Designing a nanobody against a DUF3199 family protein

Our target is a DUF3199 family protein from Eubacteriales, with this sequence: MADRPWVTPEEVKEYSEIPAVQQRSDARLTVDIARAEQYVITYTHNSFKEGDLPQAVKTAVLILAEAYGHNSAIAAREVKSETFDDYSYTAETSQISIEALDLAALLDDYVKAEPRNGVTLRMRKL

The site is mostly helical, a hydrophobic patch bordered by polar and acidic residues. We approach it with a 125-residue nanobody, which starts as: QVQLQESGGGLVQPGGSLRLSCAASGFTFRNYNYGWFRQAPGKEREFVAASILIGGYTNYADSVKGRFTISTDNAKNTVYLQMNSLNSGDTAVYYCAAASRYQLRLDNEEVYSYWGQGTQVTVSS

Predicted complex (target, then binder):
């Protein structure tokens, strides 16, 4: 059974290469993780309450939580501008587009069919 | 300068094992996802295996599942391909490739920005 939260703030910080995310508080990362999980649940129509969490889904949540945490830090804009290597500084100044992440590569195999009265269009077009 | 350098290829008998290494230099290793591709003579290059470093997700071509294992060593900036139970269909030049950490369709060679020069693997009796 895959109970939420599906990942921990420590896991997000451990895997992230973005300094602002690595330094982000556990409380804020908890919100980012919840937002990432909701995105996955909405995308797949699956809450993953049965069985173990698929590795692809866990990976998608880690990627999303990192992106949300980064984007929130940039929206605050008051992340201190310290001299980092050029990569780190550039990453801290640009929003990460959730759509550009191409999460379909990880999530499409886990998409459930919706009830007939709503969102079957995505399944029929795939 | 960004470089990927494969090593560990060679001649091996059917049923044997071989471990390929791919040393990465000139970029931050953890900012990329890695894949292995191969090209047999007269054939198009094909996907073998890939790893998304965030979360440790791996993906394999059906023809190699259960026989090949991709792995990474962040401390050594190195990607590995452990190849077991080799057969003649595995004879090819093997290429290591790197894509931005946000490229997730790693079975698509077009998403990779950097490629190694290749290492020959030959399976024959």
């Amino acid at each position: 059974m895959a109970d939420r939260p599906w990942v921990t703030p420590e896991e997000v910080k451990e895997y992230s290469e973005i300094p602002a995310v690595q330094q982000r508080s556990d409380a804020r990362l908890t919100v980012d993780i919840a937002r990432a999980e909701q995105y996955v649940i909405t995308y797949t129509h699956n809450s993953f309450k049965e069985g173990d969490l698929p590795q692809a889904v866990k990976t998608a949540v880690l990627i999303l939580a990192e992106a949300y945490g980064h984007n929130s830090a940039i929206a605050a804009r008051e992340v201190k501008s310290e001299t980092f290597d050029d990569y780190s500084y550039t990453a801290e100044t640009s929003q990460i587009s959730i759509e550009a992440l191409d999460l379909a590569a990880l999530l499409d195999d886990y998409v459930k069919a919706e009830p007939r009265n709503g969102v079957t269009l995505r399944m029929r077009k795939l | 300068q960004v470089q990927l350098q494969e090593s560990g290829g060679g001649l091996v008998q059917p049923g044997g094992s071989l471990r390929l290494s791919c040393a990465a230099s000139g970029f931050t290793f953890r900012n990329y996802n890695y894949g292995w591709f191969r090209q047999a003579p007269g054939k198009e290059r094909e996907f073998v295996a890939a790893s998304i470093l965030i979360g440790g997700y791996t993906n394999y071509a059906d023809s190699v599942k259960g026989r090949f294992t991709i792995s990474t060593d962040n401390a050594k900036n190195t990607v590995y391909l452990q190849m077991n139970s080799l057969n003649s269909g595995d004879t090819a030049v093997y290429y290591c490739a790197a894509a931005s950490r946000y490229q997730l369709r790693l079975d698509n060679e077009e998403v990779y920005s950097y490629w190694g020069q290749g290492t020959q693997v030959t399976v024959s009796s």

Numbering runs sequentially along each chain and follows no antibody scheme. At the outset, the binder's CDR1 loop meets target E14, Y15 and E17, CDR2 lies along the helix from Q55 to I63, and CDR3 reaches E66 and the stretch from I96 to L106. Every structure and every change in binding we discuss is a computed prediction, not an observation. Each candidate is made from, and compared with, the best design so far, which we call the reference.

1. We begin in CDR2 with I54→A, at an isoleucine that rests against target Y15, L62 and I63. The mutation is predicted to boost binding and enters the reference. Alanine keeps those neighbours and adds target T59, through both packing and a backbone hydrogen bond. The smaller side chain probably lets the loop settle closer to the helix.

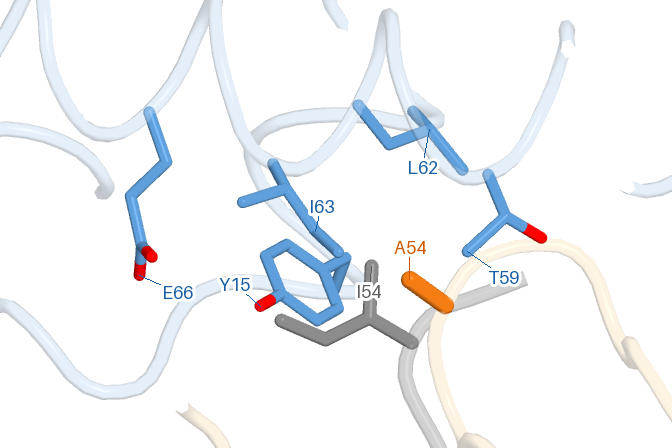
Binder I54→A, with the old side chain in gray, the new one in orange, and target Y15, T59, L62 and I63 in blue. In every panel, a dashed line is a polar contact in that particular model; the description keeps to bonds found in a majority of the models.

2. In CDR3, R101→Y replaces an arginine that forms a salt bridge with target E66, leans on target Y15, and hydrogen-bonds to that tyrosine's backbone and side chain. Predicted binding is sharply reduced. No reliable bound arrangement emerges, plausibly because a neutral ring cannot supply the charge that pairs with E66.

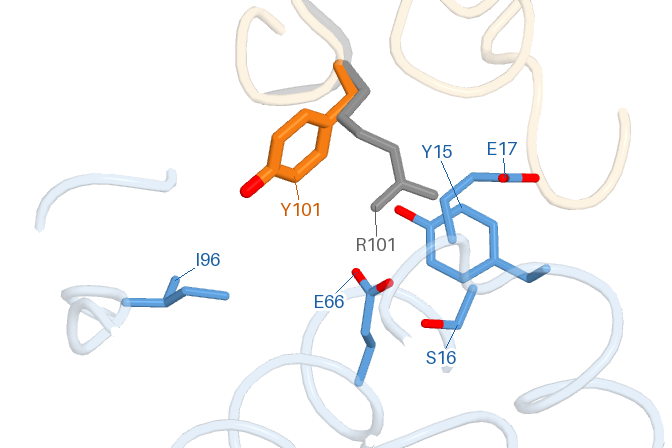
Binder R101→Y, overlaid on the reference pose near target Y15, E17 and E66.

3. G55→R puts a long, charged side chain on a CDR2 glycine whose backbone hydrogen-bonds to target Q55. This candidate comes out far behind in the prediction, and its placement is uncertain. The loop may need glycine's backbone freedom, or simply lack room for arginine.

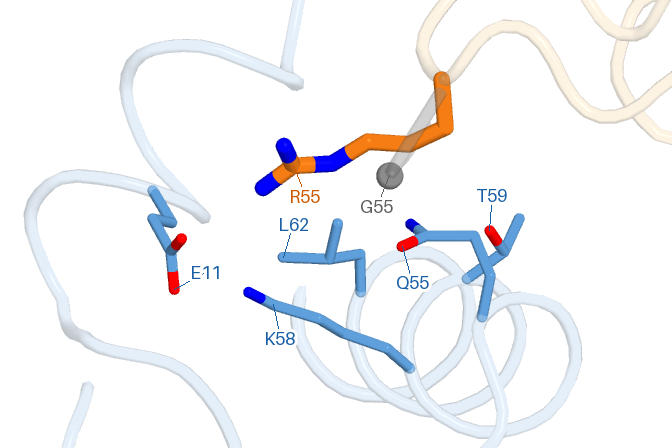
Binder G55→R beside target Q55, K58 and T59.

4. L104→W enlarges a CDR3 leucine nestled among target I63, L103 and L106. It underperforms badly in silico, with no convincing fit to the target. Tryptophan is hydrophobic like these neighbours, but its double ring is probably too bulky for the space.

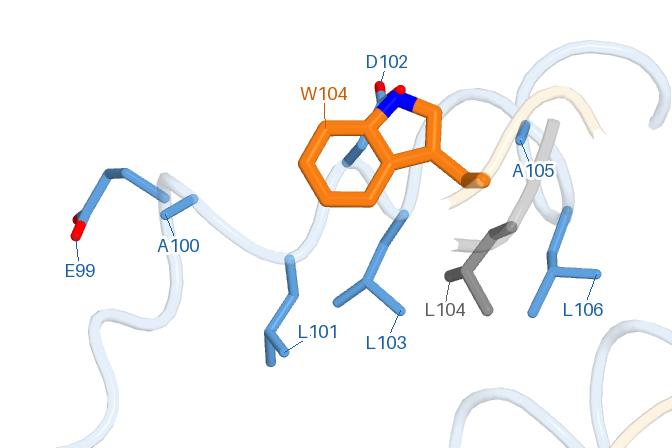
Binder L104→W, overlaid on the reference pose near target L101, L103 and L106.

5. We turn to CDR1 for N31→F, where the asparagine touches target E17. The predicted effect is negative. Phenylalanine still touches E17, but binder R101 loses its hydrogen bond to the backbone of target Y15. A nonpolar ring is likely a poor partner for glutamate, and it may also disturb CDR3.

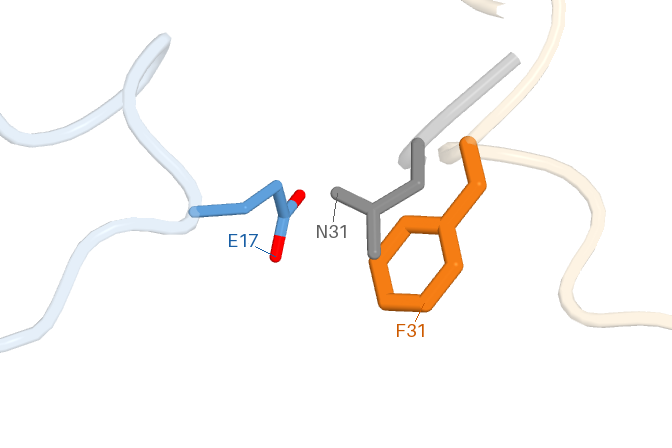
Binder N31→F next to target E17.

6. I52→P alters a CDR2 isoleucine that, in the reference, lies against target T59. The mutation is predicted to diminish binding greatly, and the complex is too uncertain to read contacts from. Proline restricts the backbone and reshapes the side chain, and either change could unsettle the loop.

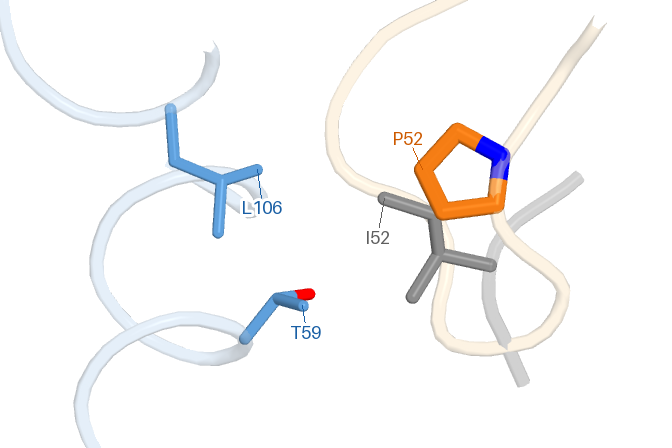
Binder I52→P with target T59 and L106.

7. Y57→F removes the hydroxyl from a CDR2 tyrosine that covers target Q55, A56, T59 and L106. The candidate comes out behind in the prediction. The ring keeps the same partners, while target E17 trades its contact with binder N31 for one with binder R101. These contacts do not explain why the hydroxyl is preferred.

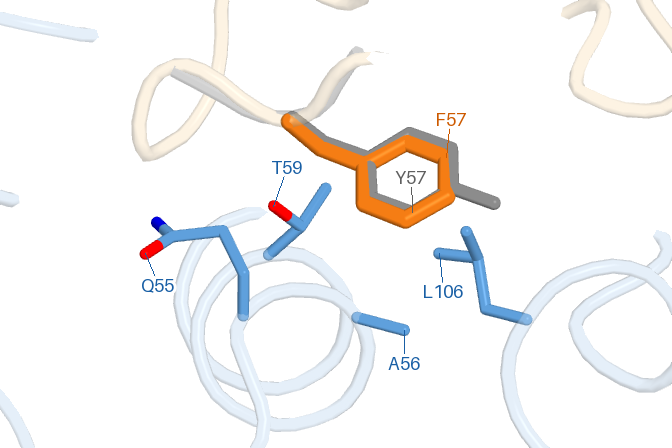
Binder Y57→F against target Q55, A56, T59 and L106.

8. At the same position, Y57→H offers target Q55, A56, T59 and L106 a smaller, more polar ring. The predicted effect is strongly negative, leaving no well-defined complex. Histidine probably covers this largely nonpolar surface less well than tyrosine or phenylalanine does.

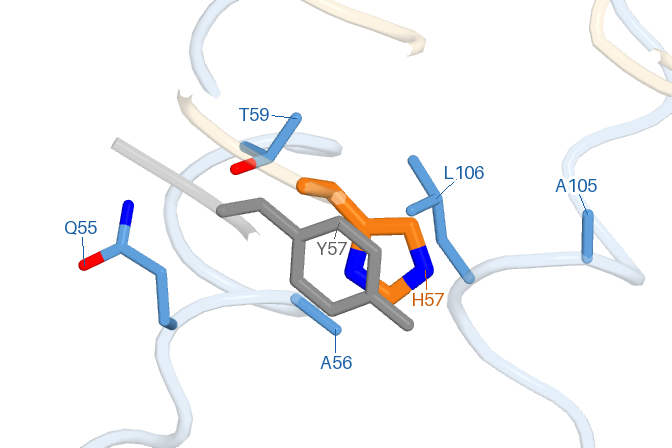
Binder Y57→H near target Q55, A56, T59 and L106.

9. I52→S exchanges the isoleucine on target T59 for a small polar residue. Predicted binding is greatly reduced, and the nanobody cannot be placed with confidence. Serine lacks proline's backbone restriction, so the two results together suggest that isoleucine's hydrophobic bulk matters, perhaps as a support for CDR2.

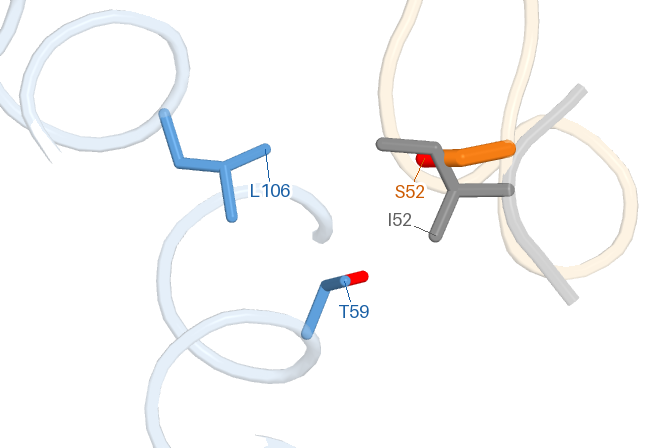
Binder I52→S beside target T59 and L106.

10. R101→S shortens the CDR3 side chain that engages target Y15 and E66. The candidate underperforms by a wide margin in silico and yields no dependable pose. Neither a large nor a small hydroxyl-bearing residue stands in for arginine, which points to a need for its charge and reach.

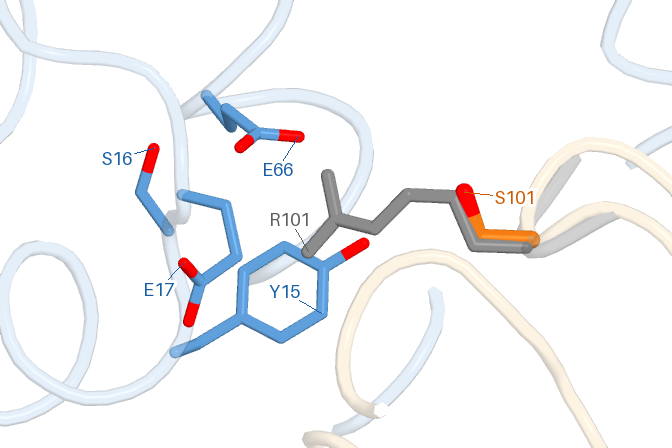
Binder R101→S, overlaid on the reference pose near target Y15, E17 and E66.

11. G56→Y adds an aromatic ring at a CDR2 glycine that only grazes target Q55. This candidate comes out ahead in the prediction, so the reference now carries both A54 and Y56. The tyrosine lies against target Y15, Q55, K58, T59 and L62, and its backbone hydrogen-bonds to Q55. Nearby, binder L53 picks up target L62, while binder I52 leaves target T59, and target Y15 loses its contact with binder A54 and its backbone hydrogen bond from binder R30. The newly covered surface apparently outweighs those losses.

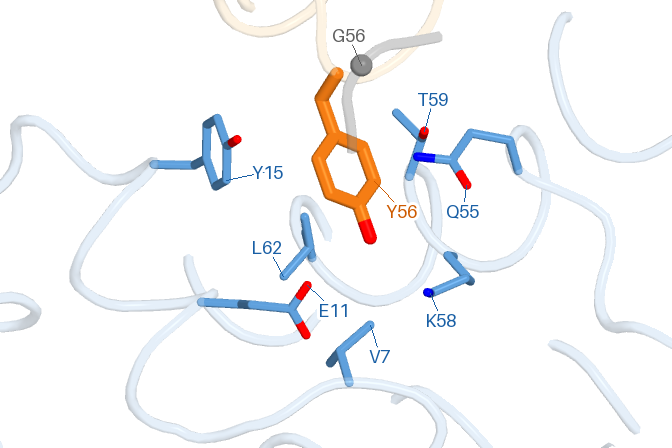
Binder G56→Y among target Y15, Q55, K58, T59 and L62.

12. Y56→H changes the ring that now spans target Y15, Q55, K58, T59 and L62. Predicted binding is reduced. Yet histidine retains those partners and adds hydrogen bonds to Q55 and T59, and binder L53 and Y102 gain packing as well. The contacts alone do not account for this, though burying a more polar ring may cost more than its hydrogen bonds return.

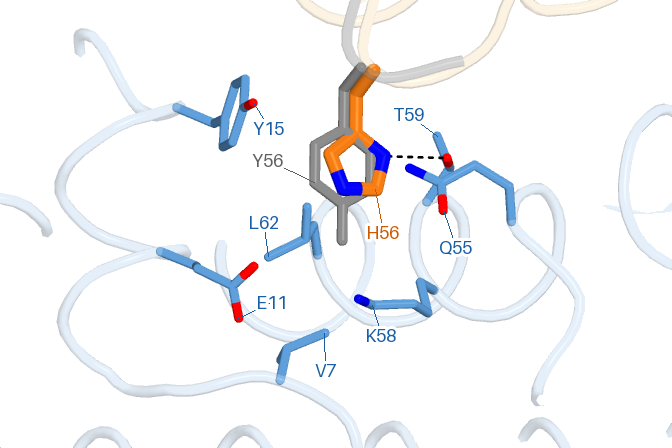
Binder Y56→H facing target Y15, Q55, K58, T59 and L62.

13. With Y56→L, a branched aliphatic side chain takes tyrosine's place on that same surface. The predicted effect is strongly negative. Leucine keeps the backbone hydrogen bond to target Q55 but packs only against T59. Binder L53 also loses target L62, although binder Y102 gains a hydrogen bond to target E66. Hydrophobicity seems insufficient without the breadth of a ring.

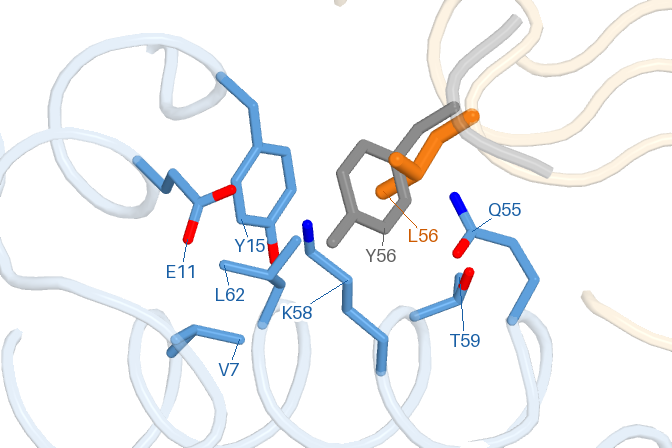
Binder Y56→L with target Y15, Q55, T59 and L62.

14. Y56→K puts a flexible, positive side chain where tyrosine meets target Y15, K58, L62 and their neighbours. The candidate comes out far behind in the prediction, without a trustworthy binding mode. Losing the ring is a likely cause, and repulsion from target K58 may add to it.

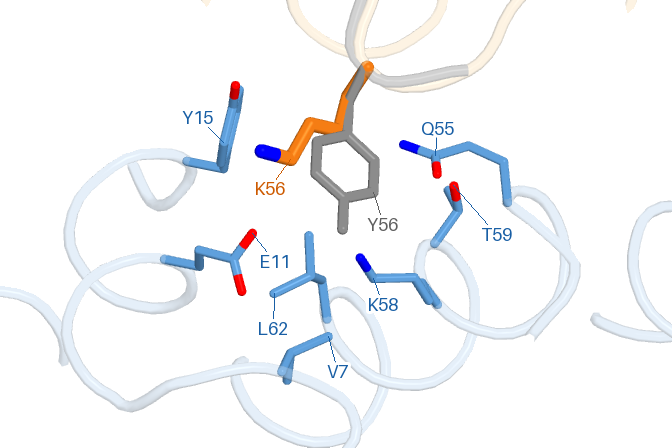
Binder Y56→K, overlaid on the reference pose near target E11, Y15, K58 and L62.

15. Back in CDR3, L104→F replaces the leucine touching target I63, L103 and L106. Predicted binding is essentially unchanged, and the reference keeps leucine. Phenylalanine holds the same partners. Binder Y102 shifts from target I96 to I63 and hydrogen-bonds to target E66, while binder R105 loses target A105. The patch appears to accept a single ring, though not tryptophan's larger one.

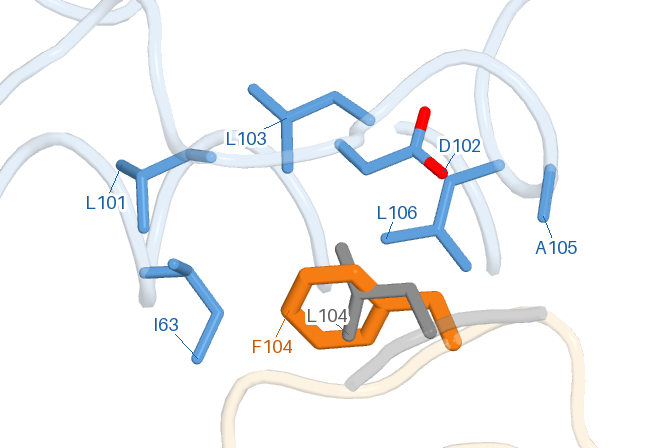
Binder L104→F against target I63, L103 and L106.

The best design overall is candidate 11, which combines I54→A and G56→Y. Its predicted binding is greatly improved over the start, and its interface is modelled with moderate confidence. Its sequence is: QVQLQESGGGLVQPGGSLRLSCAASGFTFRNYNYGWFRQAPGKEREFVAASILAGYYTNYADSVKGRFTISTDNAKNTVYLQMNSLNSGDTAVYYCAAASRYQLRLDNEEVYSYWGQGTQVTVSS

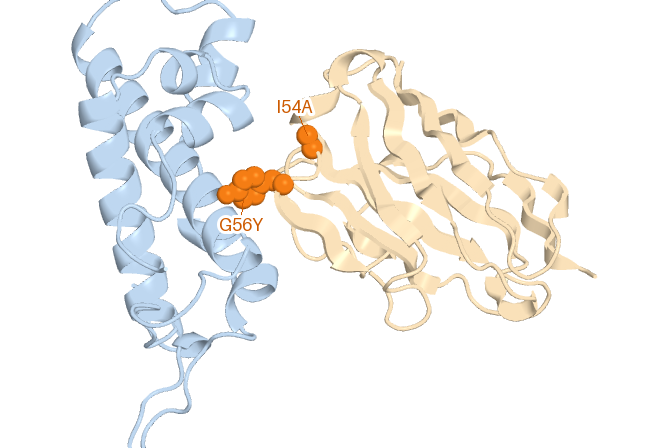
The final complex, with the target in pale blue, the binder in pale orange, and binder A54 and Y56 as orange spheres.

So what does this target want from a binder? In CDR2, the predictions favor broad aromatic side chains along the helix that carries target Q55 to I63, with tyrosine the best residue tried at both binder positions 56 and 57. Beside them they favor small residues, A54 and G55, and the hydrophobic I52, which may support the loop, although it is only varied before Y56 arrives.

In CDR3, they favor R101 reaching target Y15 and E66, and a medium-sized hydrophobic residue, leucine or phenylalanine, at 104. The modelled interface also pairs binder R30 with target E17 and binder R105 with target D102, while binder L53 and Y102 add packing, but no mutation tests these positions.

The predictions argue against trading away the charge at binder position 101, or placing arginine at 55, tryptophan at 104, phenylalanine at 31, or proline or serine at 52. They also discourage smaller or more polar substitutes for the tyrosines at 56 and 57, even when a substitute draws extra hydrogen bonds.